Researcher: How can a small helical binder cover exposed aromatic side chains while also satisfying the arginines around them? That is the problem at this site on an N-acetyltransferase domain-containing protein from the PVC group.

The target sequence is: MKVLIKEELTSEEEVALLSLFEESFGCKMSSVTFLRSVVSVIWVEHDEVGLCGAALVERQVNQNYLSKFAVMPMVRGDGVAKLMWETLCDTHASFFWRARAGNPFSAWYMRRSDGCERDDQWSVFWHGLASEDTGDVVAYARMRPRDFIS

The starting 67-residue minibinder is: MRRNIDELTPEQLEAINEALAEAFRGEEIGNSVADLMTVEEMREVMREFRKESPEAFDRIMREALER

Structure prediction before any mutation:
């Protein structure tokens, strides 16, 4: 298994990435405009399968936004998610992410974050942010459209 | 009688995570982050989920553990 950090994607790589997300999340993408904001992709290749996991980092409100984190179901349990998360933390001193309100992993996200803010639609979590920056990331995360249709 | 979270086996916890994938389709951070958790961490997560969202918890338990 090989981890890469990609700062630019070819058209072919973009297609593979979108296929991974649709397969992993079980939903079709409603928008691909987020690709314009991506500054880093943690890209995991399996020797026999190719792309099997990816984490996308966008630059938003002058901060790193973790906008997607997916592993192909067929390789779950093979350490891909752990490698991706560790690489994310090792290469990004600060970042924020969101989850839908009621997400069952909220308690775990809180333990892995420096702070969070919740409303009835979204929980926004962050790591490594100065306190004066949290308002902007919360506002952004609450206003960001979903990229999937159900 | 409801199942006790402390009595869930690793196999039952995996069935629960599979049911979470179906119930929470369209999340942007997938349920594969469960692979970072120990069994006890997953039990803690499930305890907090039940406390915060008891109806959703009951649905997931039924889907994962009942036929």
């Amino acid at each position: 298994m090989k981890v890469l950090i990609k700062e630019e994607l070819t058209s072919e790589e973009e297609v593979a990435l979108l296929s991974l997300f649709e397969e992993s999340f079980g939903c079709k993408m409603s928008s691909v405009t987020f690709l314009r904001s991506v500054v880093s992709v943690i890209w995991v290749e399996h020797d026999e399968v190719g792309l099997c996991g990816a984490a996308l980092v966008e630059r938003q409100v002058n901060q790193n936004y973790l906008s997607k984190f997916a592993v192909m179901p067929m390789v779950r349990g093979d350490g891909v998610a752990k490698l991706m998360w560790e690489t994310l933390c090792d290469t990004h001193a600060s970042f924020f992410w969101r989850a839908r309100a009621g997400n069952p992993f909220s308690a775990w996200y809180m333990r892995r974050s420096d702070g969070c803010e919740r409303d009835d639609q979204w929980s926004v979590f962050w790591h490594g942010l100065a306190s004066e920056d949290t308002g902007d990331v919360v506002a952004y995360a609450r206003m960001r459209p979903r990229d999937f249709i159900s | 009688m409801r199942r006790n979270i402390d009595e869930l086996t690793p196999e039952q916890l995996e069935a629960i995570n599979e049911a979470l994938a179906e119930a929470f389709r369209g999340e942007e951070i997938g349920n594969s982050v469960a692979d970072l958790m120990t069994v006890e961490e997953m039990r803690e997560v499930m305890r907090e989920f039940r406390k915060e969202s008891p109806e959703a918890f009951d649905r997931i338990m039924r889907e994962a553990l009942e036929r």

Modeller: The binder sets a loop and helix 2 against the target's Phe69, Trp97, Phe105, Trp108 and Tyr109, with helices 1 and 3 alongside and acidic side chains meeting the arginines. All structures and effects on binding here are computed, not measured. Each step modifies the template, meaning the best design so far.

Researcher: What comes of Glu14→Asn in helix 1, with Arg25→Lys and Glu27→Asp in the loop?

Modeller: The calculation disfavors them. Asn14 gives up the salt bridge to target Arg76. Asp27 keeps its hydrogen bonds but loses the salt bridge to target Arg100, perhaps through shorter reach. Lys25's new hydrogen bonds apparently do not compensate.

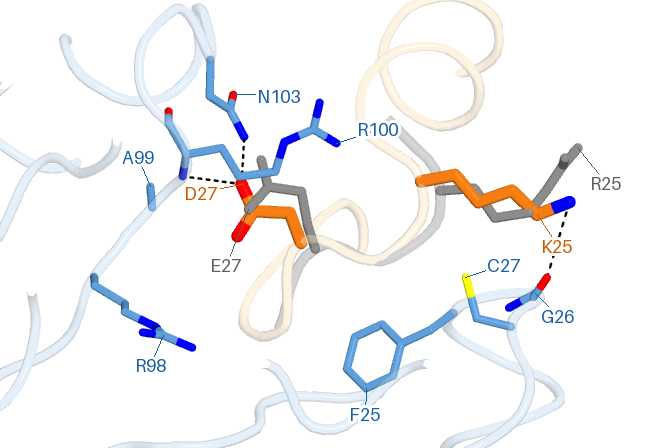
Glu27→Asp and Arg25→Lys near target Gly26, Arg100 and Asn103, with old side chains gray, new ones orange and target residues blue. Dashes in these pictures mark polar contacts in a single prediction; the text goes by what most predictions agree on, which may be fewer bonds.

Researcher: And Asp35→His in helix 2, with Phe49→Met and Glu52→Tyr in helix 3?

Modeller: They are predicted to destabilize the complex greatly. His35 still touches target Arg76, but without aspartate's salt bridge or its hydrogen bond to target Gly77. Tyr52 loses the pairing with target Arg118, while Met49 stays against target Pro104. Lost charge complementarity is a plausible cause.

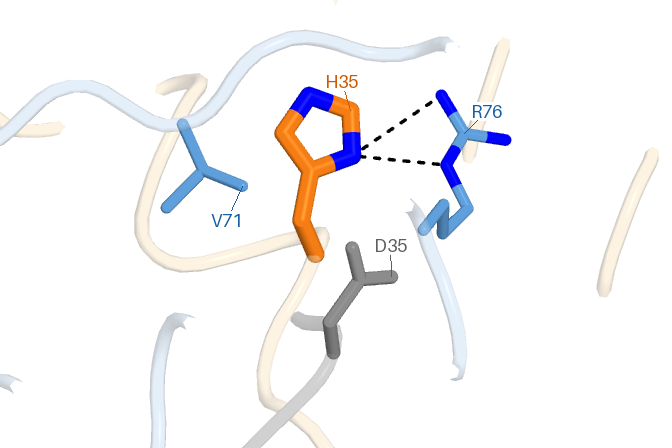
Asp35→His beside target Val71 and Arg76, with the old binder laid onto the new pose.

Researcher: What about Arg25→Leu, Gly30→Asn and Phe49→Gln?

Modeller: That design underperforms badly in silico. Position 30 trades a backbone hydrogen bond with target Phe69 for a bond to target Asn103, and Leu25 only grazes the surface. Gln49 still meets target Pro104. Glycine may allow a loop shape that asparagine strains.

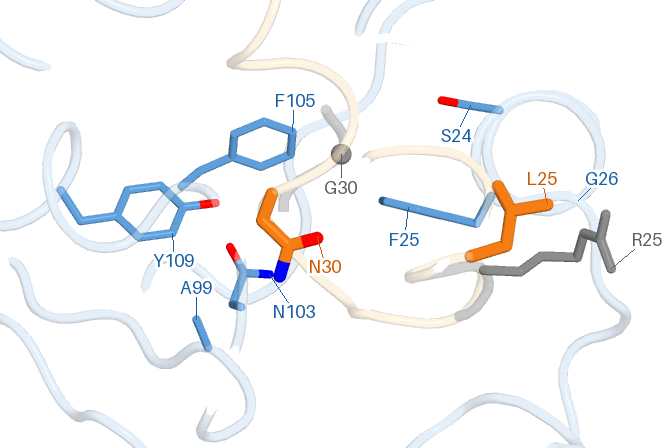
Gly30→Asn and Arg25→Leu with target Phe25, Asn103 and Phe105.

Researcher: How do Phe24→Trp, in helix 1, and Glu27→Val fare?

Modeller: The pair is disfavored by the calculation. The larger ring adds contact with target Gly102, but valine cannot reproduce glutamate's polar bonds to target Arg100 and Asn103, which probably outweighs that gain.

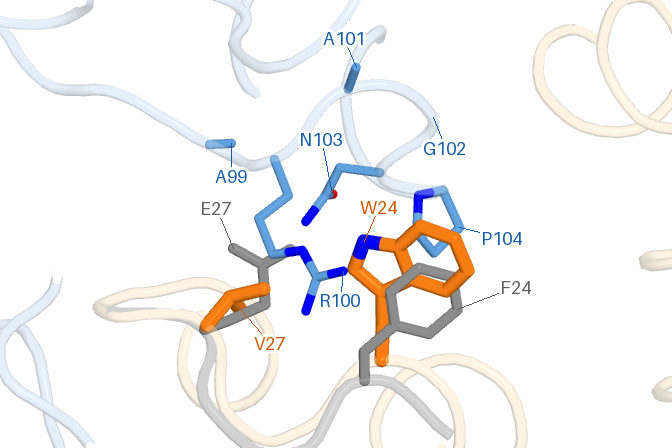
Glu27→Val and Phe24→Trp with target Arg100, Gly102 and Asn103.

Researcher: Suppose the replacements are Glu27→Pro, Ala34→Gly and Ala56→Glu?

Modeller: A large destabilization is predicted. Pro27 exchanges those same polar bonds for contact with target Cys27 and Phe148. Gly34 loses touch with target Phe105 and may loosen helix 2. Position 56, in helix 4, has no lasting target contact either way.

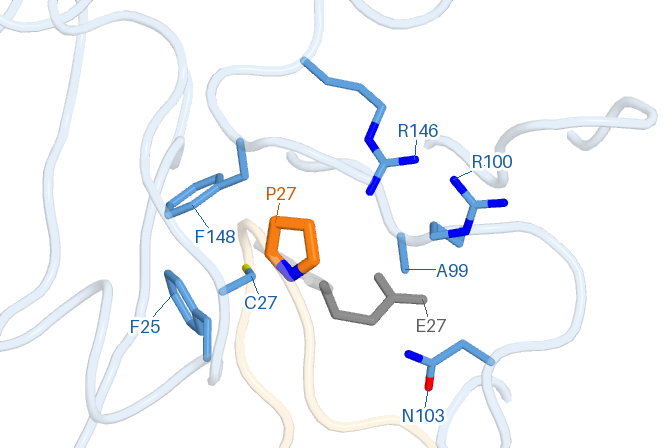
Glu27→Pro among target Cys27, Arg100 and Phe148.

Researcher: What of Leu36→Met in helix 2, with Glu41→Asp and Glu48→Leu in helix 3?

Modeller: The calculation strongly disfavors them, and the contacts do not explain why. Met36 keeps leucine's target neighbours Ala81, Lys82, Trp85 and Trp108, Leu48 remains on target Ala107, and Asp41 even gains a salt bridge to target Arg111.

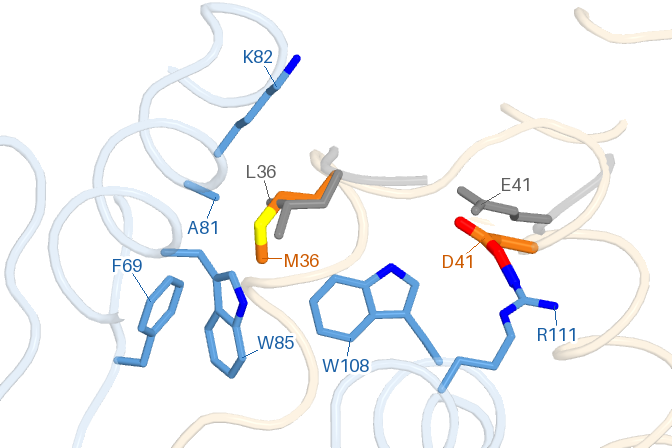
Leu36→Met and Glu41→Asp with target Trp85, Trp108 and Arg111.

Researcher: And Ser32→Tyr and Val33→Leu in helix 2, with Met37→Pro just beyond it?

Modeller: These underperform severely in silico. The old residues lie against target Val71, Phe69, Phe105 and Trp108, whereas the variant cannot be placed reliably. Crowding or proline's rigid backbone could be responsible, but neither is isolated.

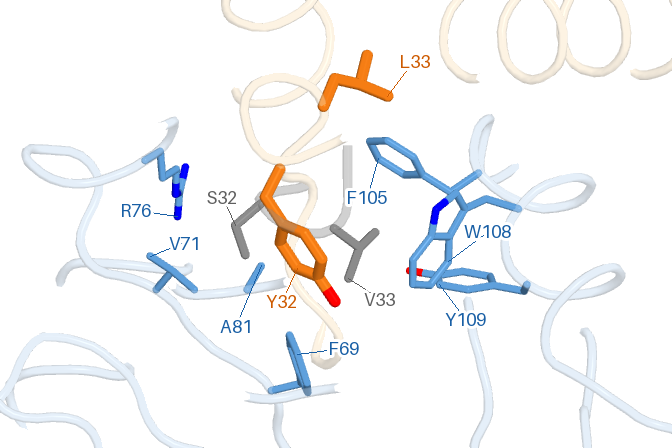
Ser32→Tyr and Val33→Leu with target Phe69, Val71 and Trp108.

Researcher: What follows from Asn31→Ile, Val45→Leu and Ser53→Gln?

Modeller: They are predicted to destabilize the complex substantially. In helix 2, Ile31 loses asparagine's contact with target Phe105. In helix 3, Val45 spans target Phe105 and Trp108, but leucine leaves Trp108 for target Pro104, suggesting a poorer fit. Gln53 gains a hydrogen bond to target Gly102.

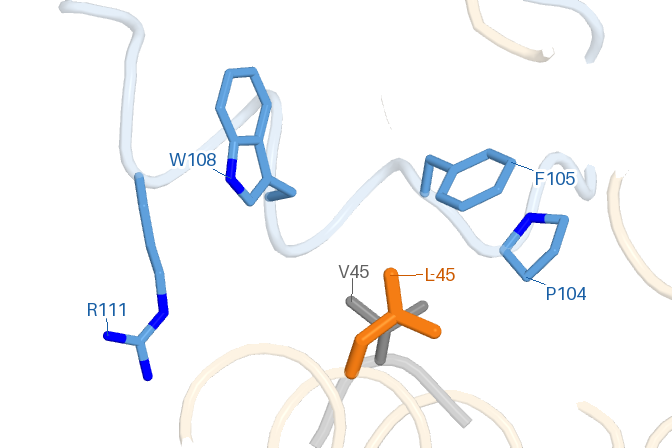
Val45→Leu beside target Pro104, Phe105 and Trp108.

Researcher: How about Ser32→Ala with Glu41→Asp?

Modeller: This pair is favored by the calculation and enters the template. Ala32 keeps serine's contact with target Val71 and meets target Phe69 instead of Arg76; a methyl group plausibly suits those nonpolar neighbours. Asp41 rests against target Trp108, which glutamate only brushes. Either replacement could supply the gain.

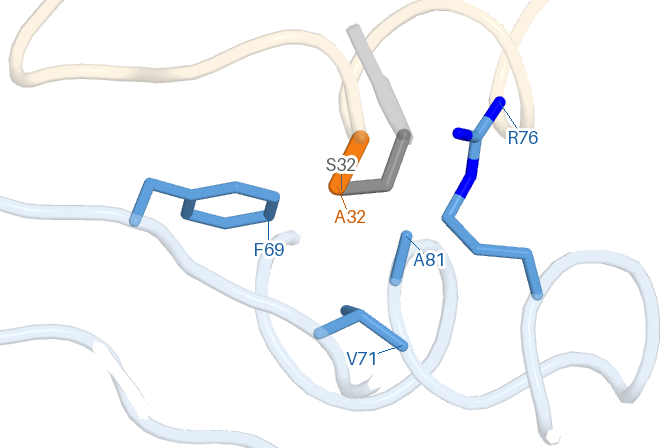
Ser32→Ala with target Phe69, Val71 and Arg76.

Researcher: What do Ile29→Leu and Met37→Phe, both in loops, do together with Ala56→Val?

Modeller: They are predicted to stabilize the complex, and all are carried forward. Leu29 retains the target neighbours Leu66, Phe69, Trp97 and Tyr109, adding Lys68 and a backbone hydrogen bond with Phe69. Moving the side-chain branch outward may let the loop settle. Phe37 covers target Phe105 and Trp108 as methionine does, now with an aromatic ring, and Val56 makes no persistent target contact. The credit cannot be divided.

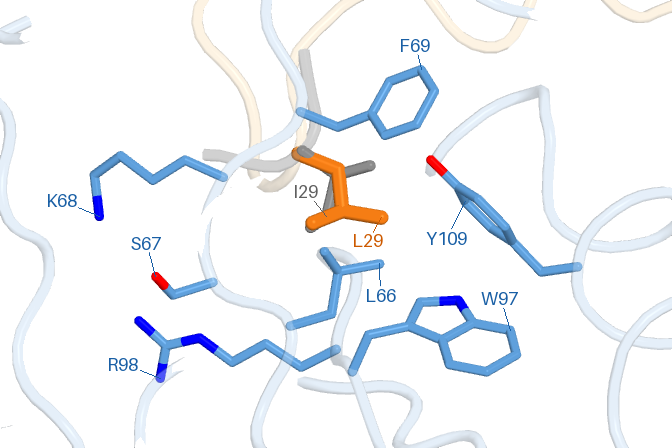
Ile29→Leu among target Leu66, Lys68, Phe69, Trp97 and Tyr109.

Researcher: On that template, what about Leu29→Ala, Val45→Thr and Phe49→Leu?

Modeller: The variant underperforms by a wide margin in silico. Of leucine's nonpolar contacts, Ala29 keeps only target Trp97. Thr45 leaves target Phe105 and Trp108, and Leu49 loses target Pro104. Smaller or more polar side chains probably bury too little hydrophobic surface.

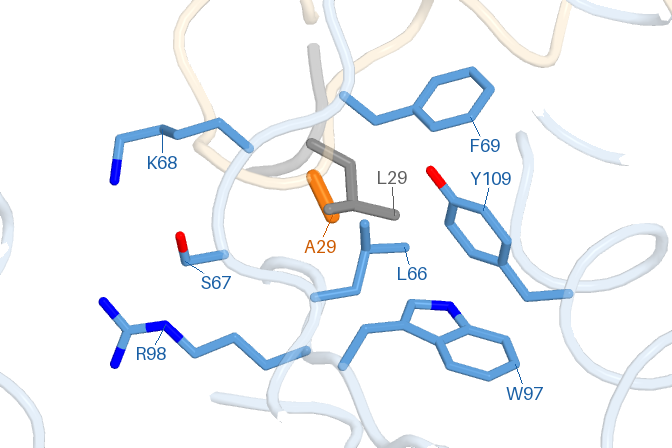
Leu29→Ala with target Phe69, Trp97 and Tyr109.

Researcher: And Leu20→Glu in helix 1, with Arg25→Tyr?

Modeller: The calculation disfavors this step heavily. The template's Arg25 hydrogen-bonds to the backbone of target Glu23 and Ser24, while tyrosine merely skims the neighbouring surface. Glu20 brings a charge against nonpolar target Pro104, which may carry a desolvation cost.

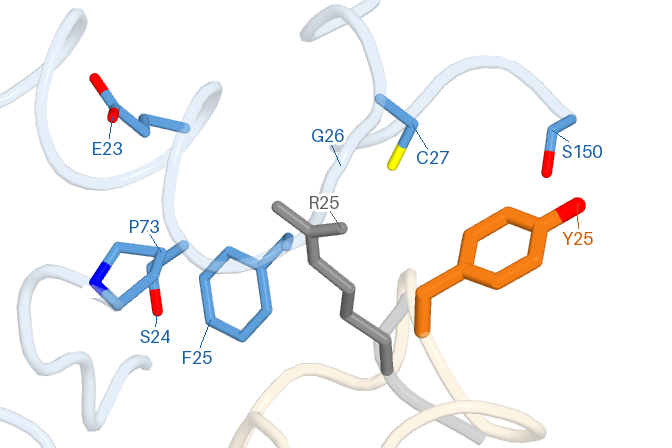
Arg25→Tyr near target Glu23, Ser24 and Phe25.

Researcher: What happens with Glu28→Trp, Ala34→Leu and Asp41→Met?

Modeller: The prediction is a much less stable complex, with no dependable binding geometry. In the template, loop residue Glu28 pairs with target Arg98, Ala34 touches target Phe105, and Asp41 meets target Trp108. Removing that charge pair while enlarging all three side chains may prevent seating.

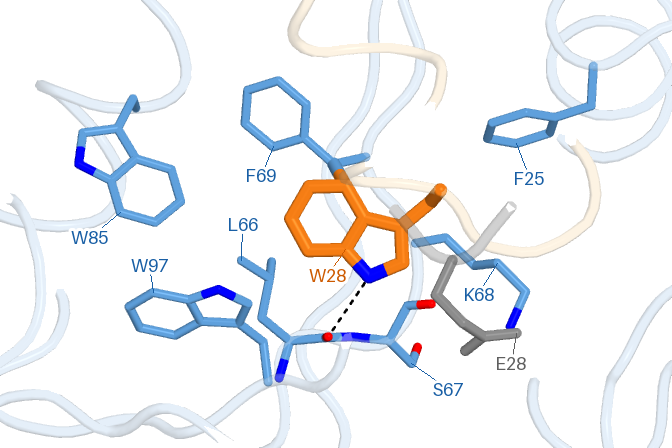
Glu28→Trp with target Phe69, Trp85 and Trp97.

Researcher: How does Asn31→Gln do alongside Val45→Leu?

Modeller: It is strongly disfavored by the calculation. Gln31 gains a backbone hydrogen bond to target Arg76, but Leu45 again loses target Trp108, and binder Arg25 and Leu29 lose hydrogen bonds. The repetition suggests valine fits better, although position 31 changes on both occasions.

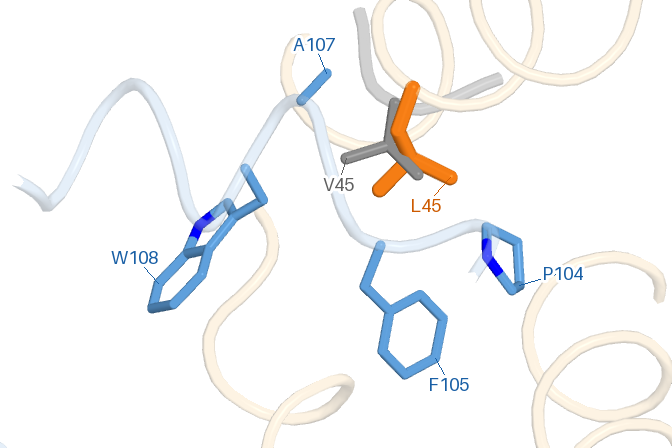
Val45→Leu with target Phe105 and Trp108.

Researcher: What about Ala21→Leu in helix 1, with Asp41→Glu and Glu52→Leu?

Modeller: Together they underperform greatly in silico. Leu21 sits more firmly on target Phe105, and Glu41 gains salt bridges to target Arg111 and Arg112. However, Leu52 cannot pair with target Arg118, binder Glu18 loses target Arg76, and binder Arg25 loses its hydrogen bonds. The cost may be spread across the interface.

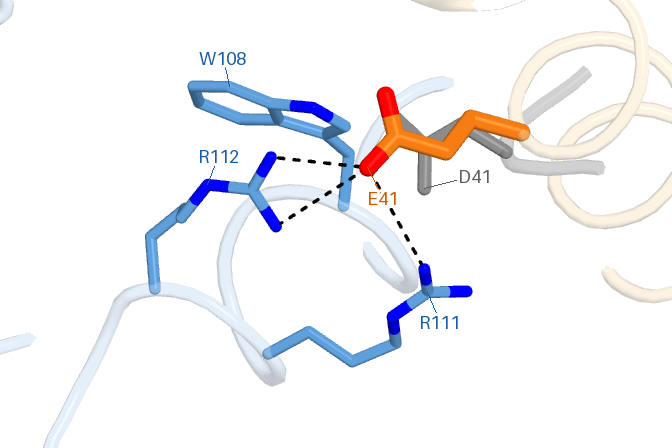
Asp41→Glu with target Trp108, Arg111 and Arg112.

Researcher: And Glu44→Asp with Glu52→Tyr, both in helix 3?

Modeller: Predicted stability is about unchanged, so the template stays. Asp44 preserves the salt bridge to target Arg111, while Tyr52 trades target Arg118 for Ala101 and Gly102. The Arg118 pairing therefore looks dispensable here, which casts suspicion on the replacements accompanying Tyr52 earlier.

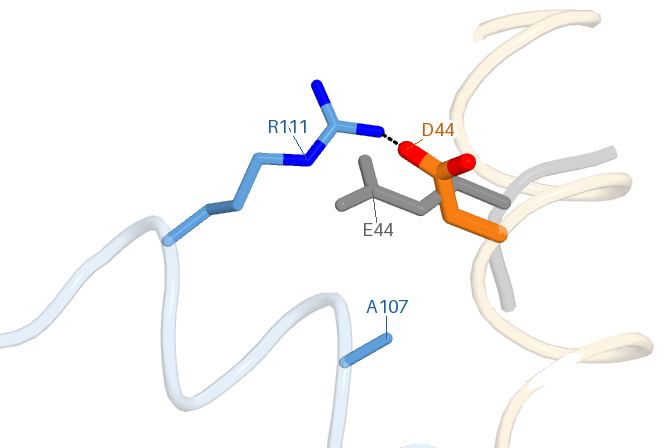
Glu44→Asp beside target Ala107 and Arg111.

Researcher: What is the effect of Leu36→Pro and Phe37→Asp?

Modeller: They are predicted to destabilize the complex sharply. Pro36 loses all of leucine's contacts, including target Trp85 and Trp108, and may distort helix 2. Asp37 leaves target Phe105 and Trp108 for Lys82, as might be expected of a carboxylate facing aromatic rings.

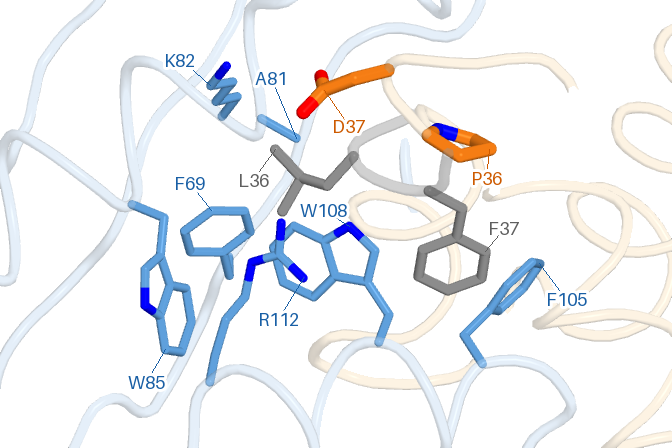
Leu36→Pro and Phe37→Asp with target Lys82, Trp85, Phe105 and Trp108.

Researcher: How about Leu29→Ile with Val33→Pro?

Modeller: The calculation disfavors them by a large margin. Ile29 keeps target Phe69 and Trp97 but loses its other neighbours and the backbone hydrogen bond. Pro33 retains target Trp108 and Tyr109 while losing Phe69 and Phe105. Since isoleucine fits more fully in the starting design, proline may be disturbing both positions.

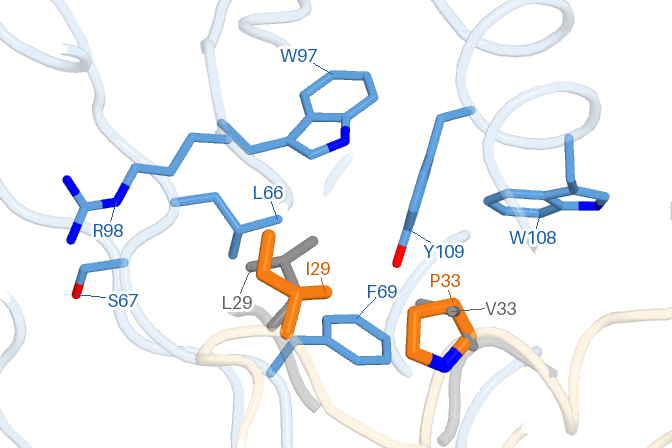
Leu29→Ile and Val33→Pro with target Phe69, Trp97, Trp108 and Tyr109.

Researcher: And Asp41→Glu with Phe49→His?

Modeller: They perform about level with the template in silico and are not kept. Glu41 adds a hydrogen bond to target Trp108 and a salt bridge to target Arg112, and His49 keeps a ring against target Pro104. Binder Leu29 and Val33 lose some aromatic contact, possibly offsetting the gains.

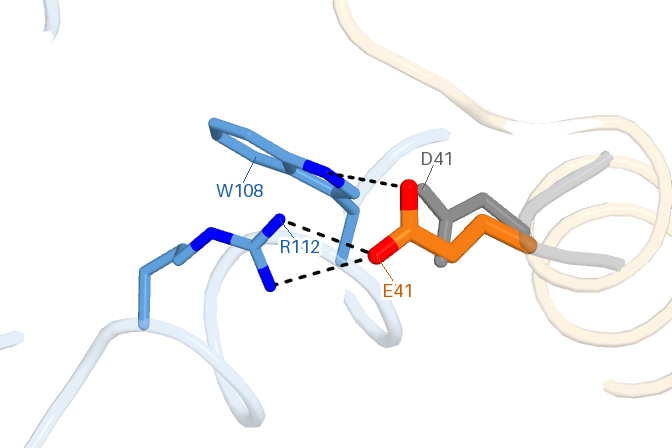
Asp41→Glu beside target Trp108 and Arg112.

Researcher: Which design is best overall?

Modeller: The template carrying Ile29→Leu, Ser32→Ala, Met37→Phe, Glu41→Asp and Ala56→Val. It far outperforms the start in silico, and its interface is predicted with confidence.

Its sequence is: MRRNIDELTPEQLEAINEALAEAFRGEELGNAVADLFTVEDMREVMREFRKESPEVFDRIMREALER

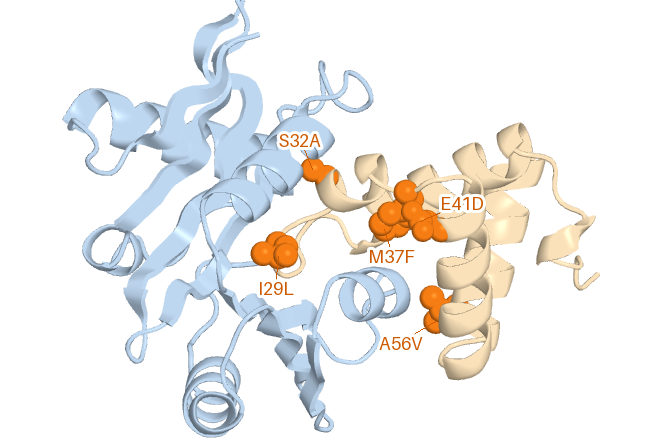
The whole final complex, with the target pale blue, the binder pale orange and side chains that differ from the start as orange spheres.

Researcher: So what does this target want from a binder?

Modeller: The predictions favor a closely fitted hydrophobic core, though replacements always come in groups, so individual preferences are inferences. On the binder, that means leucine at 29 against target Phe69, Trp97 and Tyr109, small alanines at 32 and 34, valines at 33 and 45, leucine at 36, and a large nonpolar residue such as phenylalanine at 37 over target Phe105 and Trp108.

Around that core, they favor acidic binder residues at 27, 28, 35 and 44, facing target Arg100, Arg98, Arg76 and Arg111 respectively, along with binder Arg25 to bond with the target backbone and Gly30 in the loop. Binder position 41 can accept either acid, 49 a histidine ring, and 52 a tyrosine in some combinations.

They disfavor designs that put proline in the binding loop or in and just after helix 2, add bulk at the small positions, shrink or charge the core, or strip the loop's acids. Extra salt bridges at the edge do not ensure better predicted binding.